# Tuning a nanobody against a bacterial glyoxalase

We start with a nanobody modelled against an acidic surface of a glyoxalase from Bacillota, which it meets with its CDR loops and part of its framework.

The target sequence: MYDKLTIKAFLDNQLKLFPEKVAEDEQEAAEFLEDVCATVCKNKKEVMEYLEDAMDISGMSEEEILSSEEVFAIGDGRYLIVEG

The starting design: EVQLVESGGGVVQPGGSLRLSCAASGFTVSSAPMYWYRQAAGIERELIASIERKGIAHYVKSVKGRFTISRDNSENTMYLQMNSLRAEDTGLYYCATALRYPGSPPREWHWGQGTLVTVSS

In silico complex, binder last:
């Protein structure tokens, strides 16, 4: 279950990651996030640890990693990782 | 040169099964997330399944429990096992990947040509 801030962060920014919308409203976005088992990280450290295990980030700075297509800032200091 | 080549599509009766293959070259299937999309006539292409680098698979609700994504690193091939097929599963099935290249912050999407699945009585 994802909270509203998390769902909205994905819904509003999904084209960052996908070439076409996968969700048209908050209900569809929540269903998509559940289906793909997206991960919420509580801070930047968790994002870094998660992505070092989940994708090839060699040669990338912290700023480049946090700006990755897979990383969505929730707005309250948390991050949502989709397809990591 | 990155290439994805789908195969295994065909005509099948409702309730039947098909196994689609996506042979990859120019990258290793375990090094990137991989996806299956389908496109029915007259609608936008939709994501139906994905497998991340660690091997965790994700499915949309309409196929969950019926379809299984997998990969074989020794054959550099991704698969989609489709069981309990329904008429609404008819469409062109594409495999895809999104690759990260040095010096290029956005990932580049690569697509196969698609393989046709027709579910028809």
């Amino acid at each position: 279950m994802y909270d509203k801030l998390t769902i909205k962060a994905f819904l509003d920014n999904q084209l960052k990651l996908f070439p076409e919308k996968v969700a048209e409203d908050e209900q569809e976005a929540a269903e998509f996030l559940e289906d793909v088992c997206a991960t919420v990280c509580k801070n930047k450290k968790e994002v870094m640890e998660y992505l070092e295990d989940a994708m090839d980030i060699s040669g990338m700075s912290e700023e480049e990693i946090l700006s990755s297509e897979e990383v969505f800032a929730i707005g309250d200091g948390r991050y949502l990782i989709v397809e990591g | 040169e990155v290439q994805l080549v789908e195969s295994g599509g065909g005509v099948v009766q409702p309730g039947g099964s098909l196994r689609l293959s996506c042979a990859a070259s120019g990258f290793t299937v375990s090094s990137a997330p991989m996806y299956w999309y389908r496109q029915a006539a007259g609608i936008e292409r939709e994501l139906i399944a994905s497998i991340e680098r660690k091997g965790i698979a994700h499915y949309v609700k309409s196929v969950k429990g019926r379809f299984t994504i997998s990969r074989d690193n020794s054959e550099n091939t991704m698969y989609l096992q489709m069981n309990s097929l329904r008429a609404e599963d008819t469409g062109l099935y594409y495999c895809a990947t999104a690759l990260r290249y040095p010096g290029s912050p956005p990932r580049e999407w690569h697509w196969g040509q698609g393989t046709l699945v027709t579910v028809s009585s």

Numbering is sequential along each chain, with no antibody scheme. In the binder's CDR3, R100 and R107 form salt bridges to the target's E69 and E70 loop. Binder W109 and W111 rest against target P19, while R53 in CDR2 hydrogen-bonds to the backbone of target A54. From the framework, R45 and K61 pair with target E20 and E31.

All structures and binding changes here are computed, and none has been checked by measurement. Each mutant is built on the best design so far, which we call the working design.

## 1. Y35D+R100I

Relative to the start, Y35D+R100I is predicted to weaken the association. Binder Y35 has no steady partner, but R100 lies against target M55 and pairs with E70. The mutant cannot be placed reliably. Adding an acid while removing a base plausibly suits this acidic surface poorly, though we cannot separate the two effects. We keep the start.

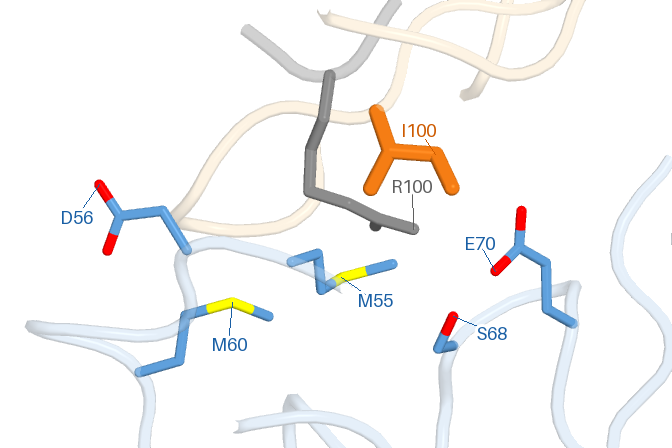
R100I near target M55, D56 and E70, with the old side chain gray, the new one orange and target residues blue. These views use one predicted model apiece and draw its polar contacts as dashes; the text follows the consensus of the predictions, so the two can differ.

## 2. H58L+Y59R

The binder with H58L+Y59R is expected to underperform the working design. Both original CDR2 residues graze target D35, and H58 also brushes V36. Such light contacts do not explain the loss, and the mutant's position is too uncertain to tell us more. We drop the pair.

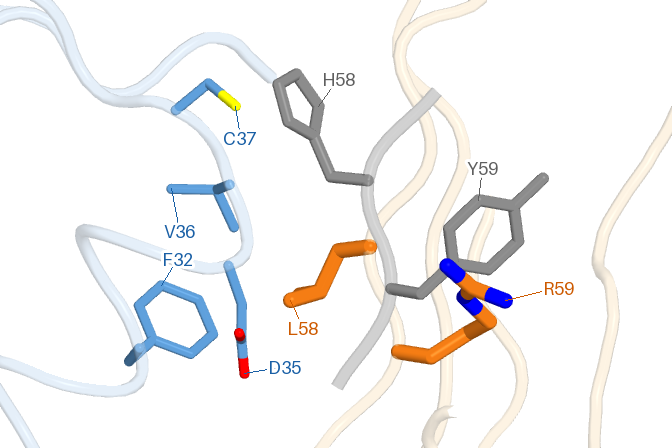
H58L+Y59R beside target F32, D35, V36 and C37.

## 3. A57I

For this binder, A57I helps predicted binding. The CDR2 alanine has no lasting contact, and isoleucine only just reaches target D35. Its neighbour I56, however, now settles against target V36, so the benefit may be indirect, with the branched side chain adjusting how the loop sits. We carry A57I forward.

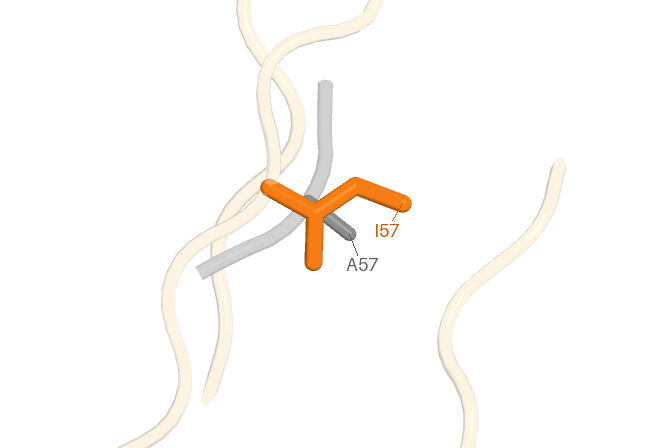
A57I, with the old binder laid onto the new pose and no target residue close enough to draw.

## 4. P105R

Compared with the working design, P105R leaves the modelled association about the same. This CDR3 proline skims target E69, and arginine finds no steady partner. Extra positive charge apparently offers little unless it meets an acid. Proline stays.

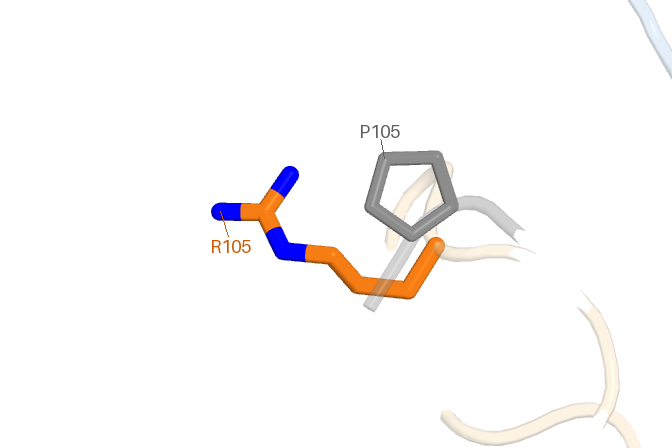
P105R, with no target residue near enough to be shown.

## 5. P33D

The P33D mutant falls short of the working design in predicted binding. In CDR1, proline sits against G84, the target's last residue, which aspartate scarcely reaches. Binder Y37 and E52 gain contacts with target E20 and G84, and E52 is no longer close to target E83, but binder R53 loses its hydrogen bond to target A54. The losses seem to outweigh the gains, and we keep P33.

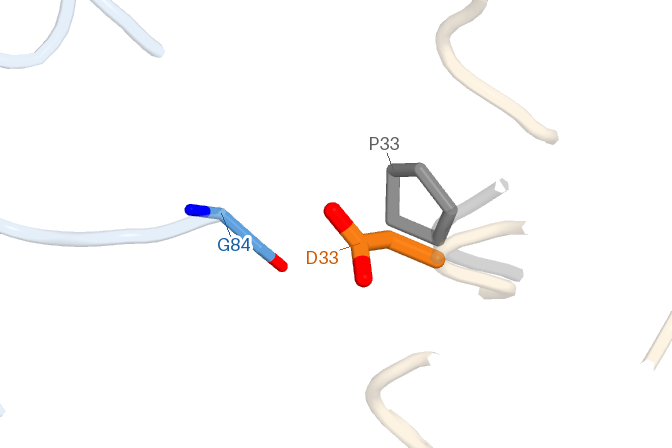
P33D next to target G84.

## 6. R107Y

Here R107Y severely hinders computed binding. In the working design, this CDR3 arginine hydrogen-bonds to the backbone of target L17 and holds target E69 through packing, a salt bridge and a main-chain hydrogen bond. No dependable pose emerges for the mutant. Tyrosine offers bulk but cannot form the salt bridge, which is probably part of the cost. R107 stays.

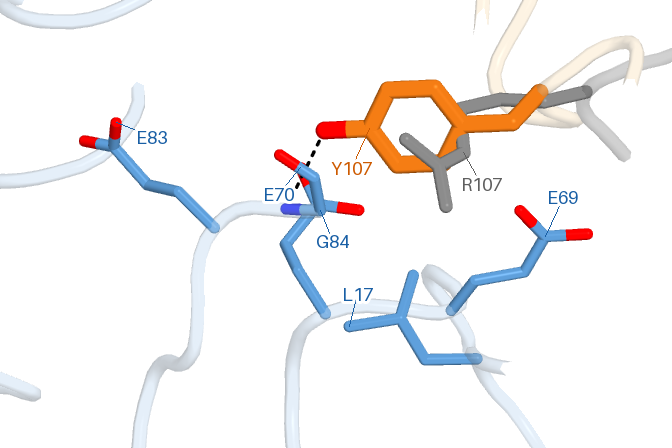
R107Y among target L17, E69, E70, E83 and G84.

## 7. W109Y

Relative to the working design, W109Y weakens the predicted association. The CDR3 tryptophan covers target F18 and P19, a nonpolar patch on a loop. We cannot say where the mutant sits, but tyrosine's smaller, more polar ring may cover that patch less well. We retain tryptophan.

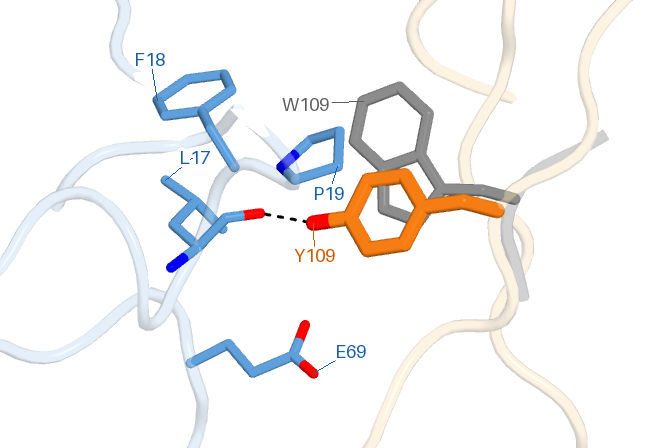
W109Y beside target L17, F18, P19 and E69.

## 8. R100G

The binder with R100G is predicted to underperform the working design. Glycine removes the side chain that pairs with target E70 and may also loosen CDR3; the mutant's placement is uncertain. As in mutant 1, losing this arginine goes with a setback, and this time it is the only change. We keep R100.

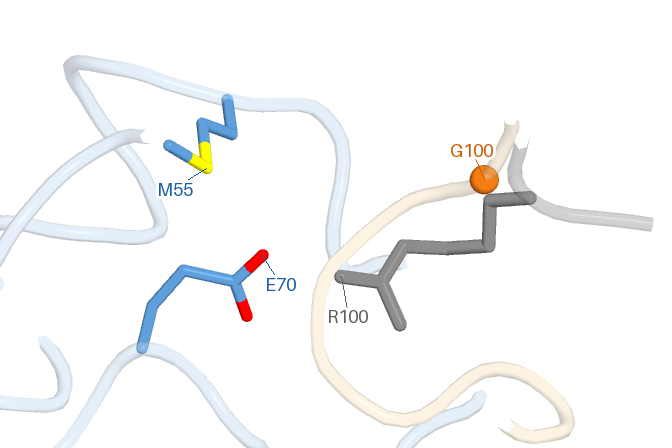
R100G near target M55 and E70.

## 9. Y35N+E52Y

For this binder, Y35N+E52Y helps modelled binding. In CDR1, asparagine gives up the tyrosine's contact with target F18. In CDR2, a glutamate close to the like-charged target E83 becomes a tyrosine lying against V36 and E83. Binder Y37, P105 and R107 gain contacts with target P19, E64 and G84, respectively, while W109 loses target F18. Relief of charge repulsion is a reasonable explanation, although neither mutation is tested alone here. Both go forward.

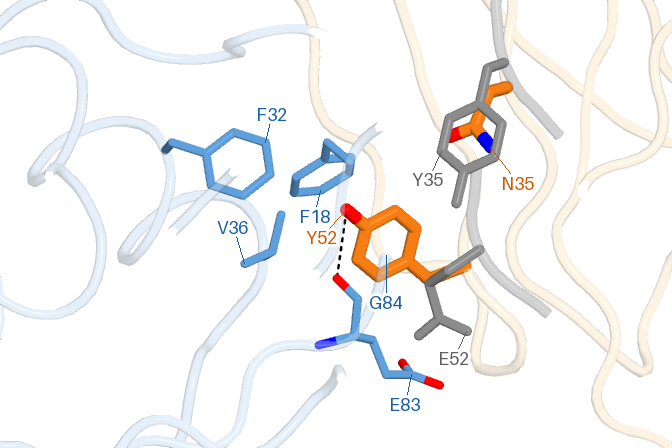
Y35N+E52Y with target F18, F32, V36, E83 and G84.

## 10. P105Y

Against the working design, P105Y makes no clear difference to the predicted association. Binder P105 now leans on target E64, whereas tyrosine holds no steady contact. That packing therefore looks dispensable, in line with the tolerance for arginine here. The working design is unchanged.

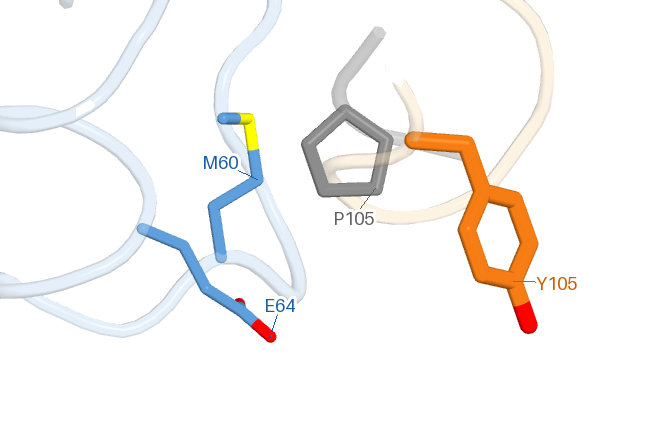
P105Y near target M60 and E64.

## 11. H58K+R100Q

The binder with H58K+R100Q is expected to bind far more weakly than the working design. By now, binder H58 nestles against target F32, D35 and V36 and hydrogen-bonds to D35, while R100 touches target M60 and pairs with E70. The mutant has no trustworthy pose. Lysine lacks the ring and glutamine lacks the charge, so either or both could be responsible. We take neither.

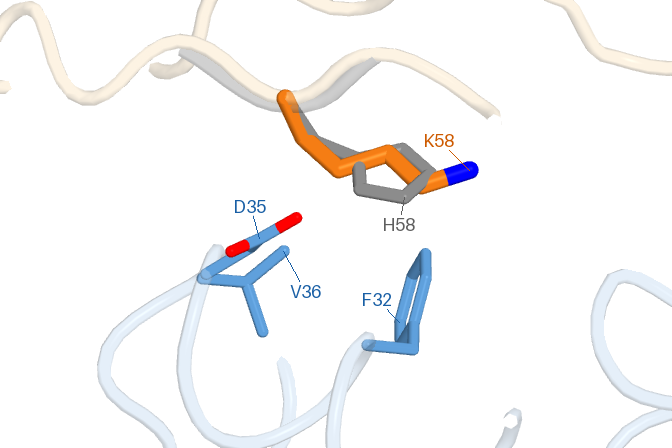
H58K by target F32, D35 and V36, with the mutant laid onto the earlier design's pose.

## 12. I56P

In this background, I56P improves predicted binding. Proline meets target V36 and C37 just as isoleucine does. Elsewhere, binder W109 regains target F18, while Y37 loses target P19 and H58 loses target V36. These exchanges do not clearly explain the gain; perhaps proline's constrained backbone steadies CDR2 in a suitable shape. I56P joins the working design.

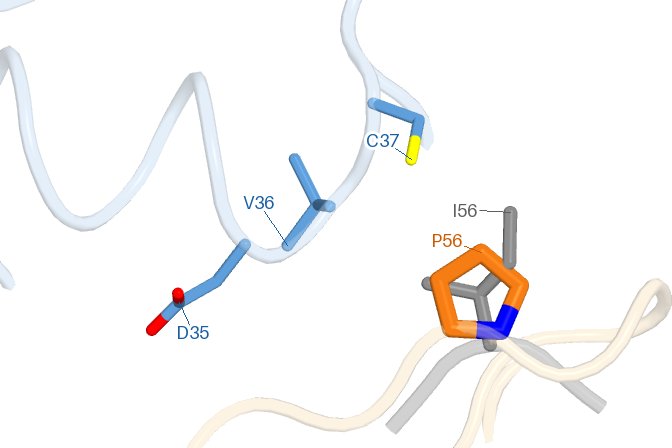
I56P beside target D35, V36 and C37.

## 13. H58K+W109M

Relative to the working design, H58K+W109M greatly weakens the computed association. Binder H58 loses the ring that meets target F32 and D35, and W109 loses the ring system over target F18 and P19. The new contacts cannot be assigned with confidence. Flexible chains may be poor substitutes for these flat surfaces, but we cannot divide the blame. Both rings stay.

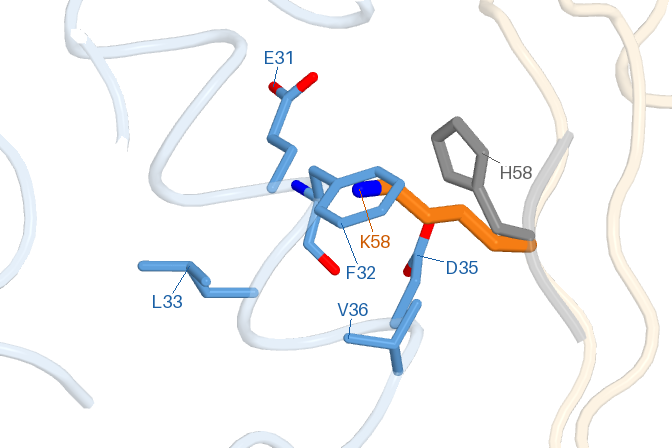
H58K near target E31, F32, D35 and V36, with the mutant superimposed on the earlier design's pose.

## 14. N35Y

The binder with N35Y roughly matches the working design in predicted binding. Asparagine only brushes target G84. Restoring tyrosine recovers the contact with target F18, and binder Y52 and R107 now press against G84, all without clear benefit. This suggests that E52Y is the useful half of mutant 9. We continue with N35.

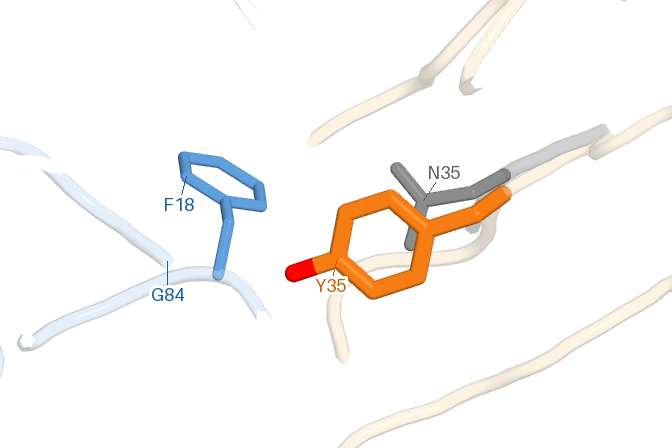
N35Y with target F18 and G84.

## 15. I57N+H58R

For this binder, I57N+H58R sharply hinders predicted binding. Asparagine loses the isoleucine's faint contact with target D35. Arginine lies along target F32, D35 and V36, but lacks the histidine's hydrogen bond. Binder K54 gains a salt bridge to target D53, while P56 loses target V36 and W109 loses target F18. The pair seems to disturb the wider fit, and we discard it.

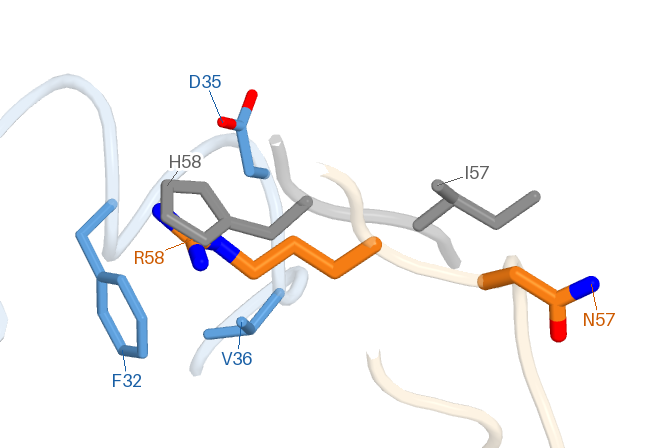
I57N+H58R beside target F32, D35 and V36.

## 16. Y52G+P106T

Compared with the working design, Y52G+P106T strengthens the modelled association. Glycine gives up the tyrosine's contacts with target V36 and E83. In CDR3, threonine sits against target E69, which proline only grazes. Binder P105 gains a hydrogen bond to E69, backbone to backbone, and R107 closes onto target L17.

A better-seated CDR3 may account for the gain, though neither mutation is isolated. Since tyrosine and glycine both appear in improved mutants, lacking the acid may matter more at binder position 52 than filling space. We adopt both mutations.

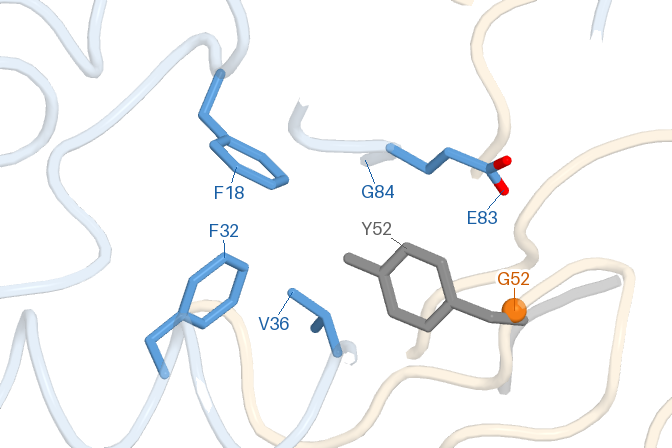
Y52G with target F18, F32, V36, E83 and G84.

## 17. P105N+R107S

The binder with P105N+R107S falls far below the working design in predicted binding. Asparagine trades contact with target M60 for hydrogen bonds to S67 and the E64 backbone, plus contact with S68, and binder R100 picks up target M55. Both mutated positions keep their main-chain bonds to target E69, but serine loses the E69 salt bridge and the hold on target L17. Given R107Y, losing arginine is the likelier cause. Neither mutation is kept.

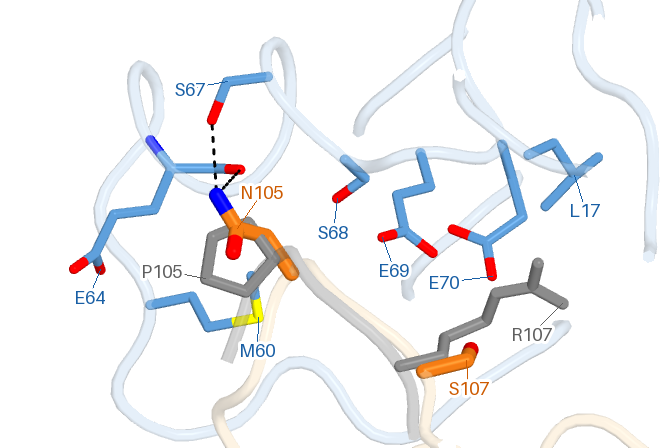
P105N+R107S among target L17, M60, E64, S67, S68 and E69.

## What this target wants from a binder

The best design is mutant 16, which carries Y35N+E52G+I56P+A57I+P106T relative to the start and is predicted to bind far better.

Its sequence: EVQLVESGGGVVQPGGSLRLSCAASGFTVSSAPMNWYRQAAGIERELIASIGRKGPIHYVKSVKGRFTISRDNSENTMYLQMNSLRAEDTGLYYCATALRYPGSPTREWHWGQGTLVTVSS

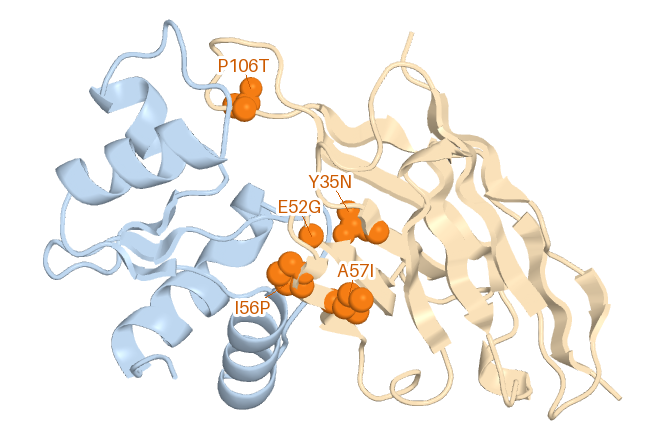
The final complex, with the target pale blue, the binder pale orange and side chains that differ from the start as orange spheres.

The predictions favor arginines at binder positions 100 and 107, facing target E70 and E69, and a broad aromatic at 109, over target F18 and P19. Single mutations support all three, with the largest penalty at 107. They also favor histidine at binder position 58, combining ring packing with a hydrogen bond on the target helix at F32 and D35, although every replacement there comes with a second mutation.

Around these anchors, the preferred binder has prolines at 33 and 56 and isoleucine at 57. Less certainly, it has an uncharged residue at 52 and threonine at 106. Binder R45, R53 and W111 also contact the target in the final model, at E20, at A54 and E83, and at P19, but no mutant tests them. There is room to vary elsewhere: binder position 35 accepts asparagine or tyrosine, and 105 tolerates arginine or tyrosine where tried.

The predictions argue against placing acids near the target's E83 and G84, shrinking the tryptophan at 109, or giving up the paired arginines. Nor do they reward simply adding positive charge. On this acidic surface, they favor charge that meets a particular partner, supported by close packing on the nonpolar patches.